# Design review: a minibinder for a Prevotella single-stranded DNA-binding protein

The target was a single-stranded DNA-binding protein from an unclassified Prevotella, possibly one domain of it. The site lay mostly in loops, with some strand and helix residues alongside. All structures and changes in binding described here were computed, not measured.

Target sequence: MELSDYFGSIDLTKLGQIIRLHPELVKTVNMKDGTQHKFLNVDINAKQQADQYGNVAYLKVACKKAEQKQGLNYYLCDLRLSQNQQQAASQPPQQAQAPASTSDDLPF

Starting binder: PSEEELERIVRAAARRAKSPAEARRIGRRMYRYLRRELGMSPEEILSALLDLLEEIANKGGMPHYMADIMYQGVVEEEEEERRRN

Co-folded model of the target and the binder:
């Protein structure tokens, strides 16, 4: 992951679902002042390439694959570079390769 | 269908989905195709497509919110089929 600033918006509905369906991931810490804090580990992973909206990474709830619940997706949001990354020139697409060419490959 | 064939189908669907509405329609059509033409069970489709769409989004083939919308279309079609039967 590049040393930079990133922006994204956590899906709180999805976060709530993950906490409800996999509560073992939540760590509870009781403080000496009587307050309780709950923590959830997260991963930030780079994508292999930016998607069509410029997202270069994603945030997910950390969970080992062997421990993941069947049918539960642990992602929270996509991440893109913040506005202040303007000096890192967005690359001109290498001719955007035209990824374009294959829109008619579906058999349905 | 082989895992490789299924992965190719889902990647092509991801490339074609350029809007939320299109993603949802593609998800519905994909469910019907996999059921009717390739003979997959509903359980197989739901499980395989969840994993494949997540992997594609993780790698940058589509935004995660678009993958979710496409999967929503898959689930909607399965639910409608179940109600008819």

The starting design, a helical protein of 85 residues, could not be placed confidently on the target. Each round made substitutions in the incumbent, the best binder up to that point.

## 1. K18→R and D68→R

Binder K18, in a loop, and D68, in helix 4, both became arginine, and neither had known contacts. Relative to the incumbent, predicted binding deteriorated. The variant also lacked a reliable pose, so neither the charge reversal at 68 nor the milder change at 18 could be singled out.

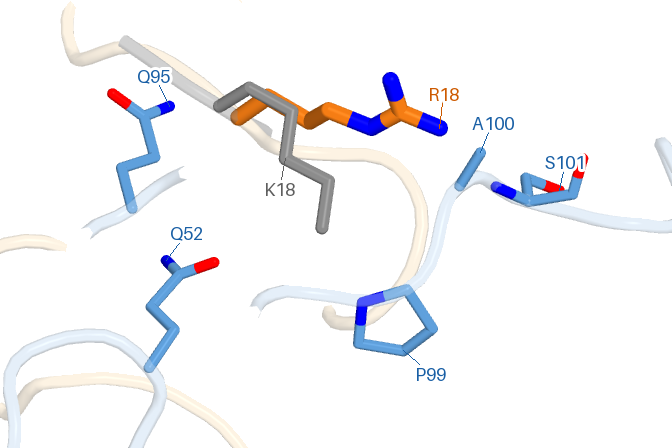
Close-up of K18→R with target Q52, Q95 and P99, showing the old side chain in gray, the new one in orange and target residues in blue. The close-ups each come from a single predicted structure, whose polar contacts are dashed; some don't hold up in repeat predictions, and the text doesn't count them.

## 2. R15→N

Binder R15, in helix 1 and with no established partner, became a neutral amide. The modelled association was on par with the incumbent's. No dependable pose emerged, and the starting design was kept.

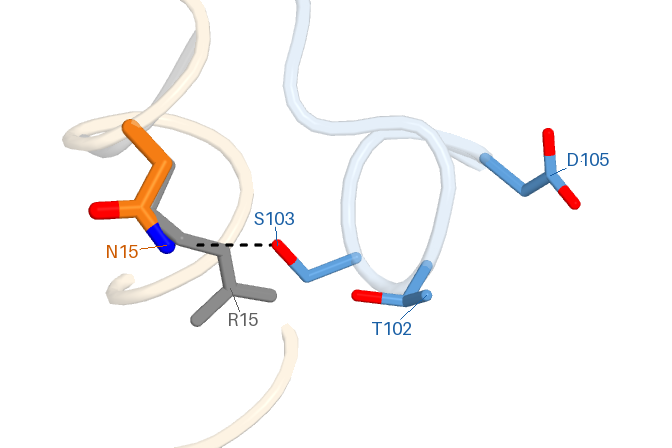
Close-up of R15→N with target T102, S103 and D105.

## 3. D68→E

This substitution lengthened binder D68, whose contacts were still unknown, while keeping its charge. The target was predicted to be engaged about as well as by the incumbent. Placement remained uncertain, so there was no evident reason to prefer either acid.

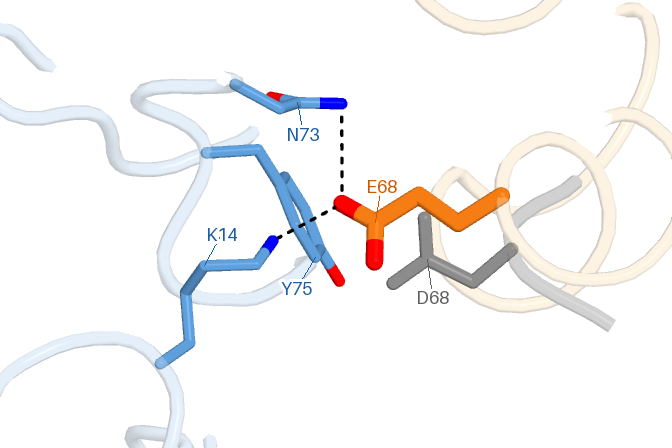
Close-up of D68→E with target K14, N73 and Y75.

## 4. A13→S

Binder A13, in helix 1 and without assigned contacts, gained a hydroxyl. In the prediction, the change seemed to do essentially nothing. The small polar addition left the pose unresolved and was not retained.

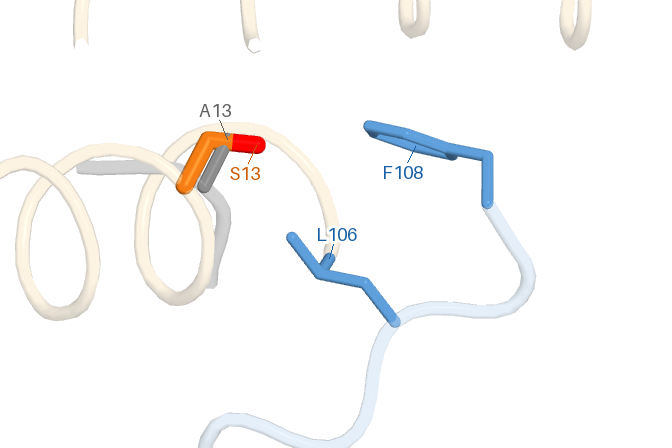
Close-up of A13→S with target L106 and F108.

## 5. N58→V

Binder N58, in helix 3, had no known partner and became valine. Binding was expected to be weaker than the incumbent's. There was no reliable pose to explain this, though valine's branching close to the backbone may have suited the helix poorly.

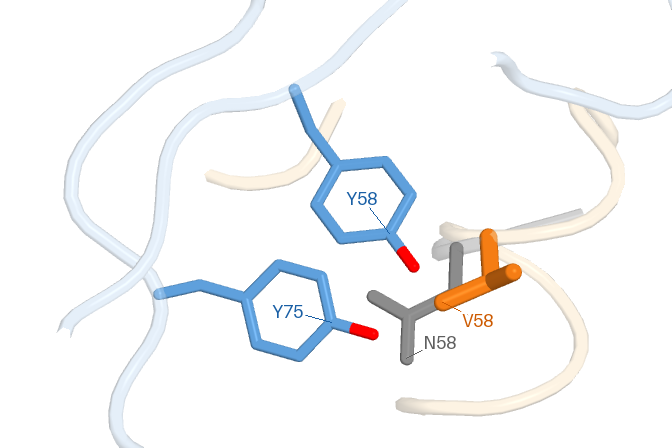
Close-up of N58→V with target Y58 and Y75.

## 6. I26→M

Binder I26, in helix 2 and with contacts undetermined, became the more flexible methionine. Predicted binding stayed about level with the incumbent's. Exchanging one hydrophobic side chain for another did not settle the pose, and isoleucine stayed.

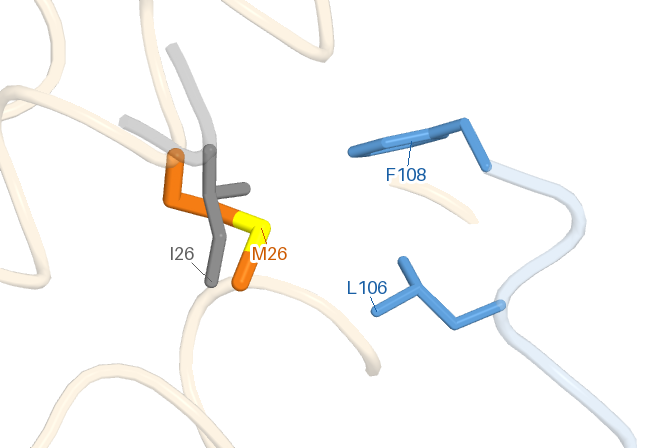
Close-up of I26→M with target L106 and F108.

## 7. K59→Q and P63→L

Binder K59, in helix 3, lost its charge, and P63, in the following loop, lost its ring. Neither had defined contacts. The modelled association was disfavored relative to the incumbent. Removing proline could have loosened the loop, but the variant was never placed with confidence and the two effects could not be separated.

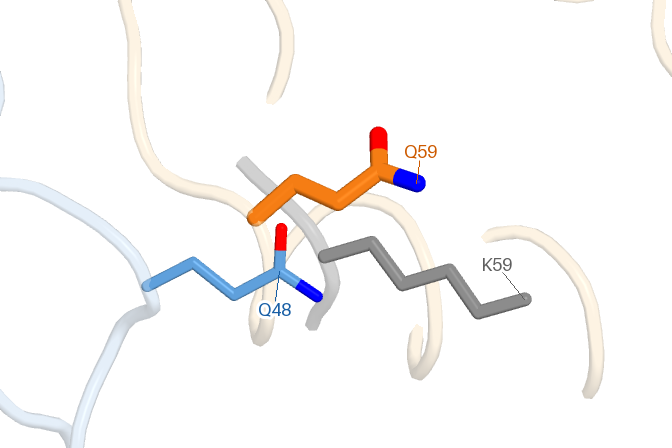
Close-up of K59→Q with target Q48.

## 8. R15→D and N58→Q

The charge at binder position 15 was reversed, and the amide at 58 was lengthened. Neither original residue had an established partner. With both in place, the target was predicted to be engaged better than by the incumbent, and this variant took over.

A pose could now be read. Binder Q58 hydrogen-bonded to the backbone of target A46 and made a backbone-to-backbone hydrogen bond with target Q48. Binder D15 had no consistent contact. That made Q58 the tempting explanation, but the substitutions came together, and D15 might have acted indirectly.

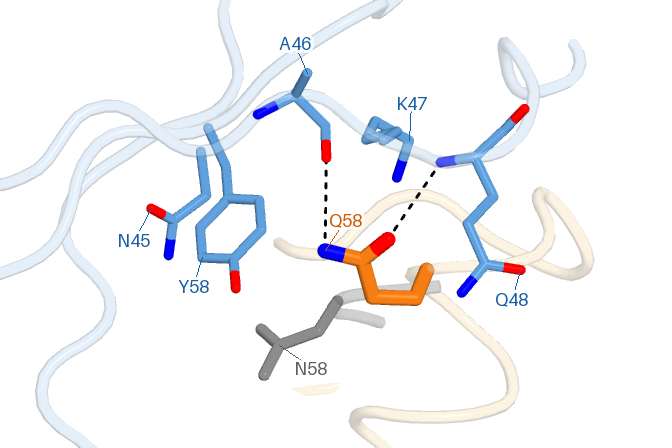
Close-up of N58→Q with target A46, K47 and Q48.

## 9. E54→Q

Binder E54, in helix 3, hydrogen-bonded to target Y58 and was replaced by its neutral counterpart. The change seemed to help predicted binding greatly, and the variant became the incumbent.

Binder Q54 hydrogen-bonded to target N73 instead. Binder E43 gained a backbone hydrogen bond to target Q70, binder L46 settled against that same residue, and binder V75 met target G71. Binder Y71 lost its hydrogen bond to the backbone of target G71 and its packing on target N73. An amide can both donate and accept hydrogen bonds, which probably suited the asparagine partner and let the binder reseat along this loop.

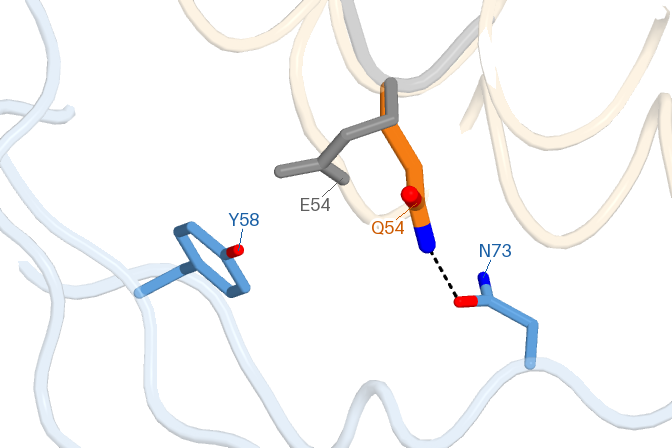
Close-up of E54→Q with target Y58 and N73.

## 10. Y33→F

Binder Y33, in helix 2, rested against target P107 and F108, and the substitution removed its hydroxyl. Binding was expected to be on par with the incumbent's. Phenylalanine kept the same contacts, suggesting that the ring did the work against this nonpolar tip of the target. Tyrosine was retained.

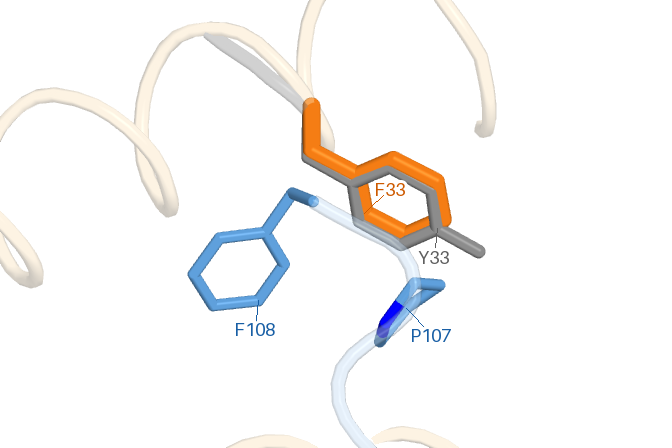
Close-up of Y33→F with target P107 and F108.

## 11. H64→P

Binder H64, at the start of helix 4, became proline. The histidine had packed against target K47, Y58 and Y75 and shared a backbone hydrogen bond with target D78. Relative to the incumbent, predicted binding deteriorated sharply.

The binder could no longer be placed reliably. Proline lacks both the flat imidazole ring and a backbone NH, so it probably disrupted packing and hydrogen bonding at once.

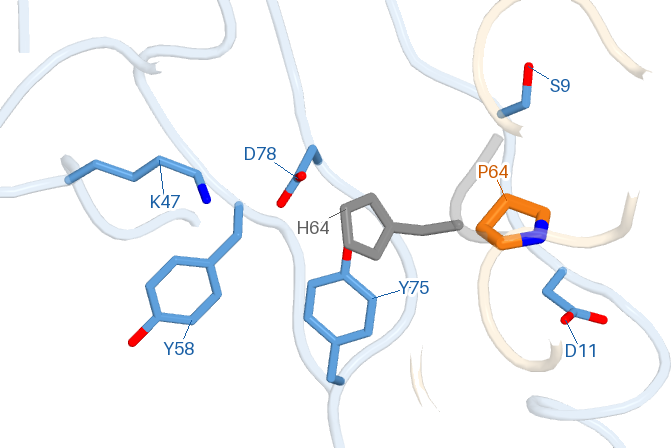
Close-up of H64→P with target K47, Y58, Y75 and D78.

## 12. K59→R and G60→A

Binder K59 only grazed target Q48 and Q49, while binder G60, in the next loop, brushed target K47 and Q49 through Q52. With arginine and alanine there, the modelled association was strongly disfavored relative to the incumbent.

The pose became uncertain, which such light contacts did not readily explain. Glycine may have allowed a turn or a close approach that alanine could not, though arginine's bulk could also have contributed.

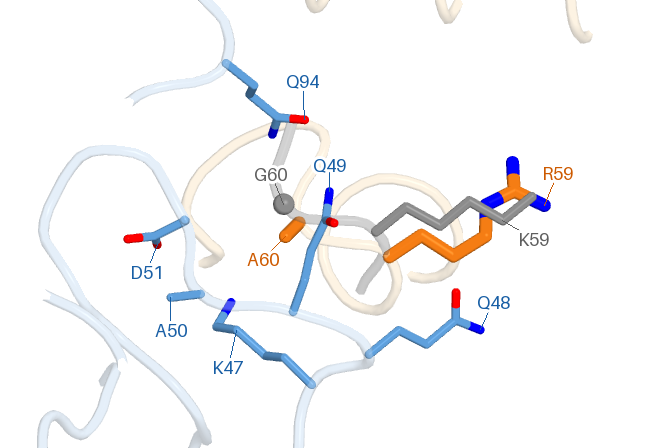
Close-up of K59→R and G60→A with target K47, Q48, Q49, A50 and D51.

## 13. A13→R and L46→F

Both positions were enlarged: binder A13 had lightly touched target L106 and F108, and binder L46, in helix 3, had packed on target Q70. The target was predicted to be engaged less well than by the incumbent.

Binder R13 found no stable partner, and F46 merely skimmed target Q70 and G71. Binder R16 lost its packing on target L106, and binder I26 and R29 lost theirs on target F108. New hydrogen bonds from binder M62 and H64 to target K47, and packing of binder Y71 on target N73, evidently did not compensate. Arginine may have crowded the target's hydrophobic tail, but its effect was not isolated.

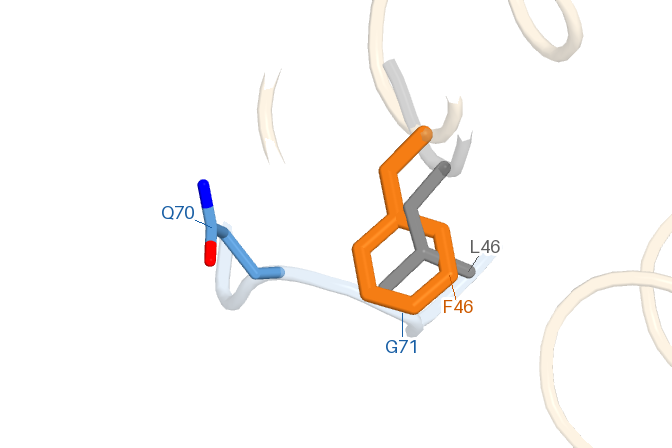
Close-up of L46→F with target Q70 and G71.

## 14. R29→H and P63→Y

Binder R29, in helix 2, lay against target F108, and binder P63 against target Y53. Replacing them with histidine and tyrosine seemed to hurt predicted binding badly. No trustworthy pose remained. Histidine lacks arginine's reach and tyrosine lacks proline's compact rigidity, so either could have disturbed a contact with an aromatic ring.

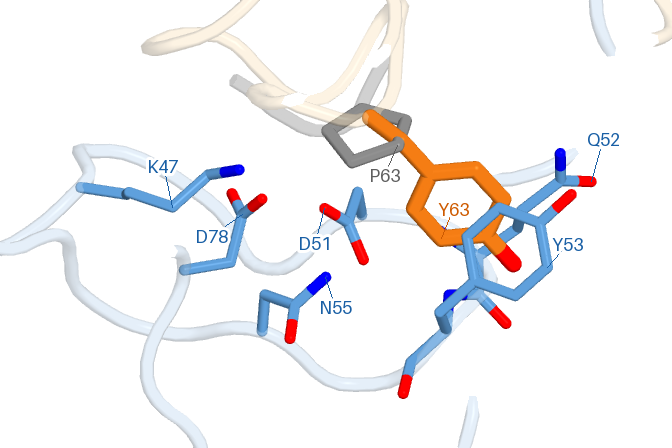
Close-up of P63→Y, with the variant laid onto the earlier design's pose, showing target K47, D51, Q52, Y53, N55 and D78.

## 15. E43→K and Y71→R

Binder E43, in helix 3, packed on target Q70 and shared a backbone hydrogen bond with it, while binder Y71, in helix 4, covered target G71. With both made basic, binding was expected to be far weaker than the incumbent's.

The pose was lost. Added positive charge may have been unwelcome beside this lysine-flanked loop, or the glycine may have needed a flat ring against it.

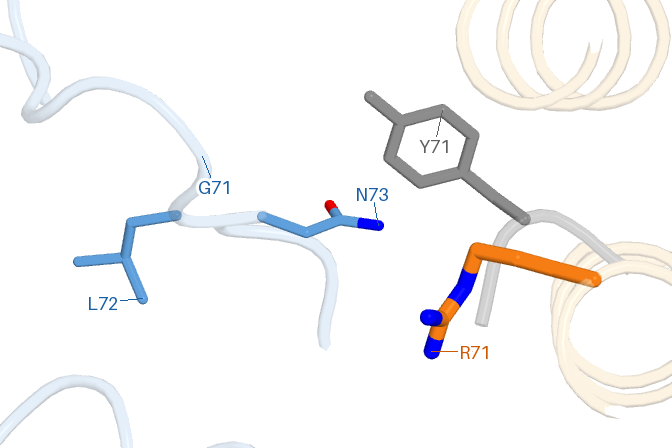
Close-up of Y71→R with target G71, L72 and N73.

## 16. R29→M and Y33→S

Binder R29 and Y33 both packed on target F108, and Y33 also met target P107. With methionine and serine in their places, predicted binding fell far below the incumbent's.

The model no longer settled on a pose. Loss of the ring at 33 was a plausible cause, consistent with phenylalanine's tolerance in round 10. However, both variants that replaced R29 fared badly, so the arginine might have mattered too.

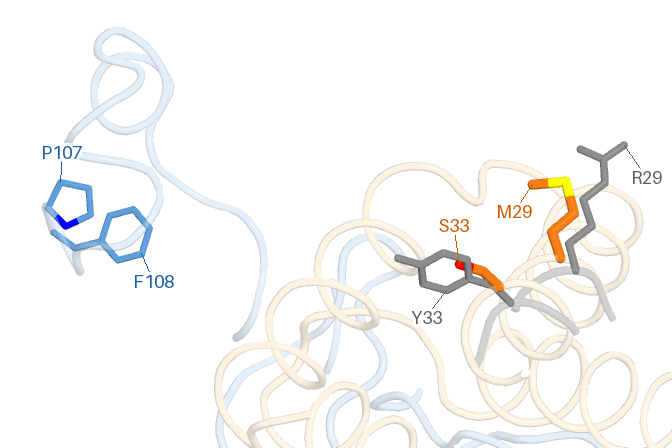
Close-up of R29→M and Y33→S with target P107 and F108.

## 17. Q58→N

Binder Q58, hydrogen-bonded to the backbones of target A46 and Q48, reverted to the original asparagine. The modelled association was favored over the incumbent's, and the variant replaced it.

Binder N58 gave up the bond to target A46 but made backbone-to-backbone hydrogen bonds with target Q48 and Q49. The shorter side chain perhaps let the main chains align more closely. Glutamine was therefore dispensable once D15 and Q54 were present, although its share in round 8 remained unknown.

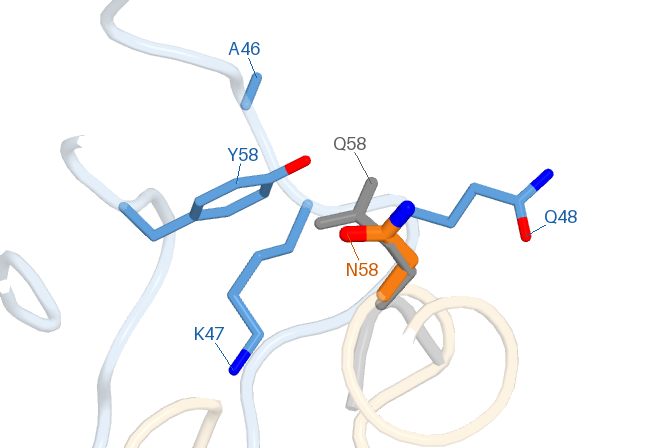
Close-up of Q58→N with target A46, K47, Q48 and Y58.

## 18. A57→S and Y65→V

Binder A57, in helix 3, shared a backbone hydrogen bond with target K47, and binder Y65, in helix 4, shared one with target D78. With serine and valine in place, the target was predicted to be engaged far worse than by the incumbent.

The variant had no reliable pose and was dropped. Both new residues favor helices less than those they replaced, so either might have shifted the main chain enough to disturb these bonds.

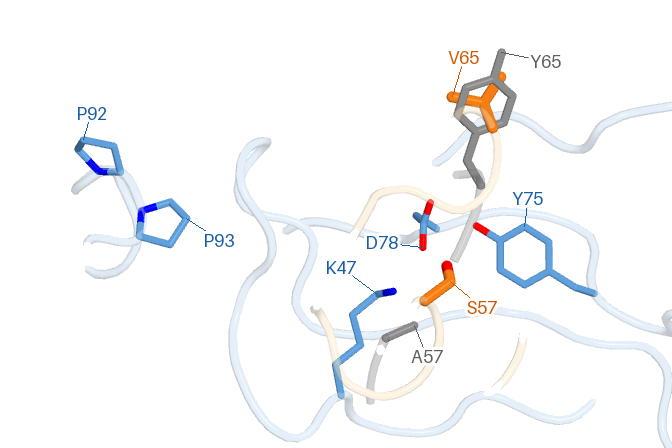
Close-up of A57→S and Y65→V with target K47, Y75 and D78.

## The resulting design

The best design came from round 17 and differed from the start only by R15→D and E54→Q. It had a confidently modelled interface and was predicted to bind far better than the starting design.

Final binder: PSEEELERIVRAAADRAKSPAEARRIGRRMYRYLRRELGMSPEEILSALLDLLQEIANKGGMPHYMADIMYQGVVEEEEEERRRN

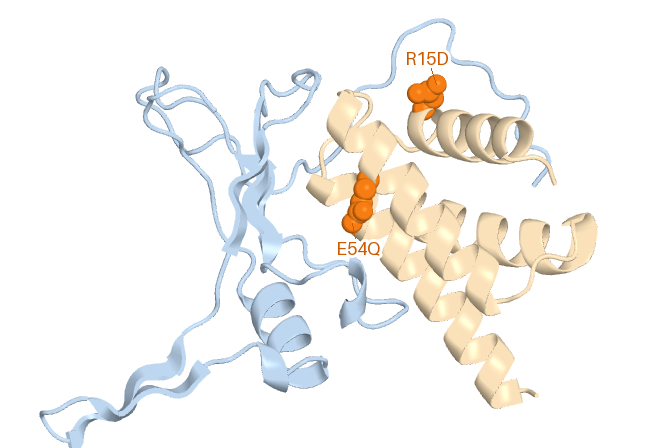
The whole final complex, with the target in pale blue, the binder in pale orange and side chains that differ from the start as orange spheres.

## What the predictions favored

The clearest preference was for a neutral amide over an acid at binder position 54, facing target N73. Around it, binder E43 and L46 met target Q70, binder L50 packed on target N73, and binder Y71 and V75 covered target G71. Binder D51 and D68 formed salt bridges with target K65 and K14, respectively.

The end of helix 3 and the start of helix 4 relied heavily on backbone hydrogen bonds, made by binder A57, N58, H64 and Y65. Here the predictions favored asparagine at 58 and keeping histidine at 64, against target K47, Y58 and Y75. They also supported leaving binder G60 and P63 intact, the latter against target Y53.

The target's tail called for hydrophobic packing. Binder I26, R29, M30 and Y33 gathered around target F108, and either tyrosine or phenylalanine served at 33. Binder R16 added a salt bridge to target D104 and packed on target L106. Binder D15 was carried forward without a demonstrated role.

Among single substitutions, the predictions argued against proline at binder position 64 and, in the starting design, valine at 58. Paired substitutions gave less specific warnings against bulk at 13 and 46, basic residues at 43, 68 and 71, stripping the packing side chains at 29 and 33, and altering the residues that shaped the turn from 57 to 65.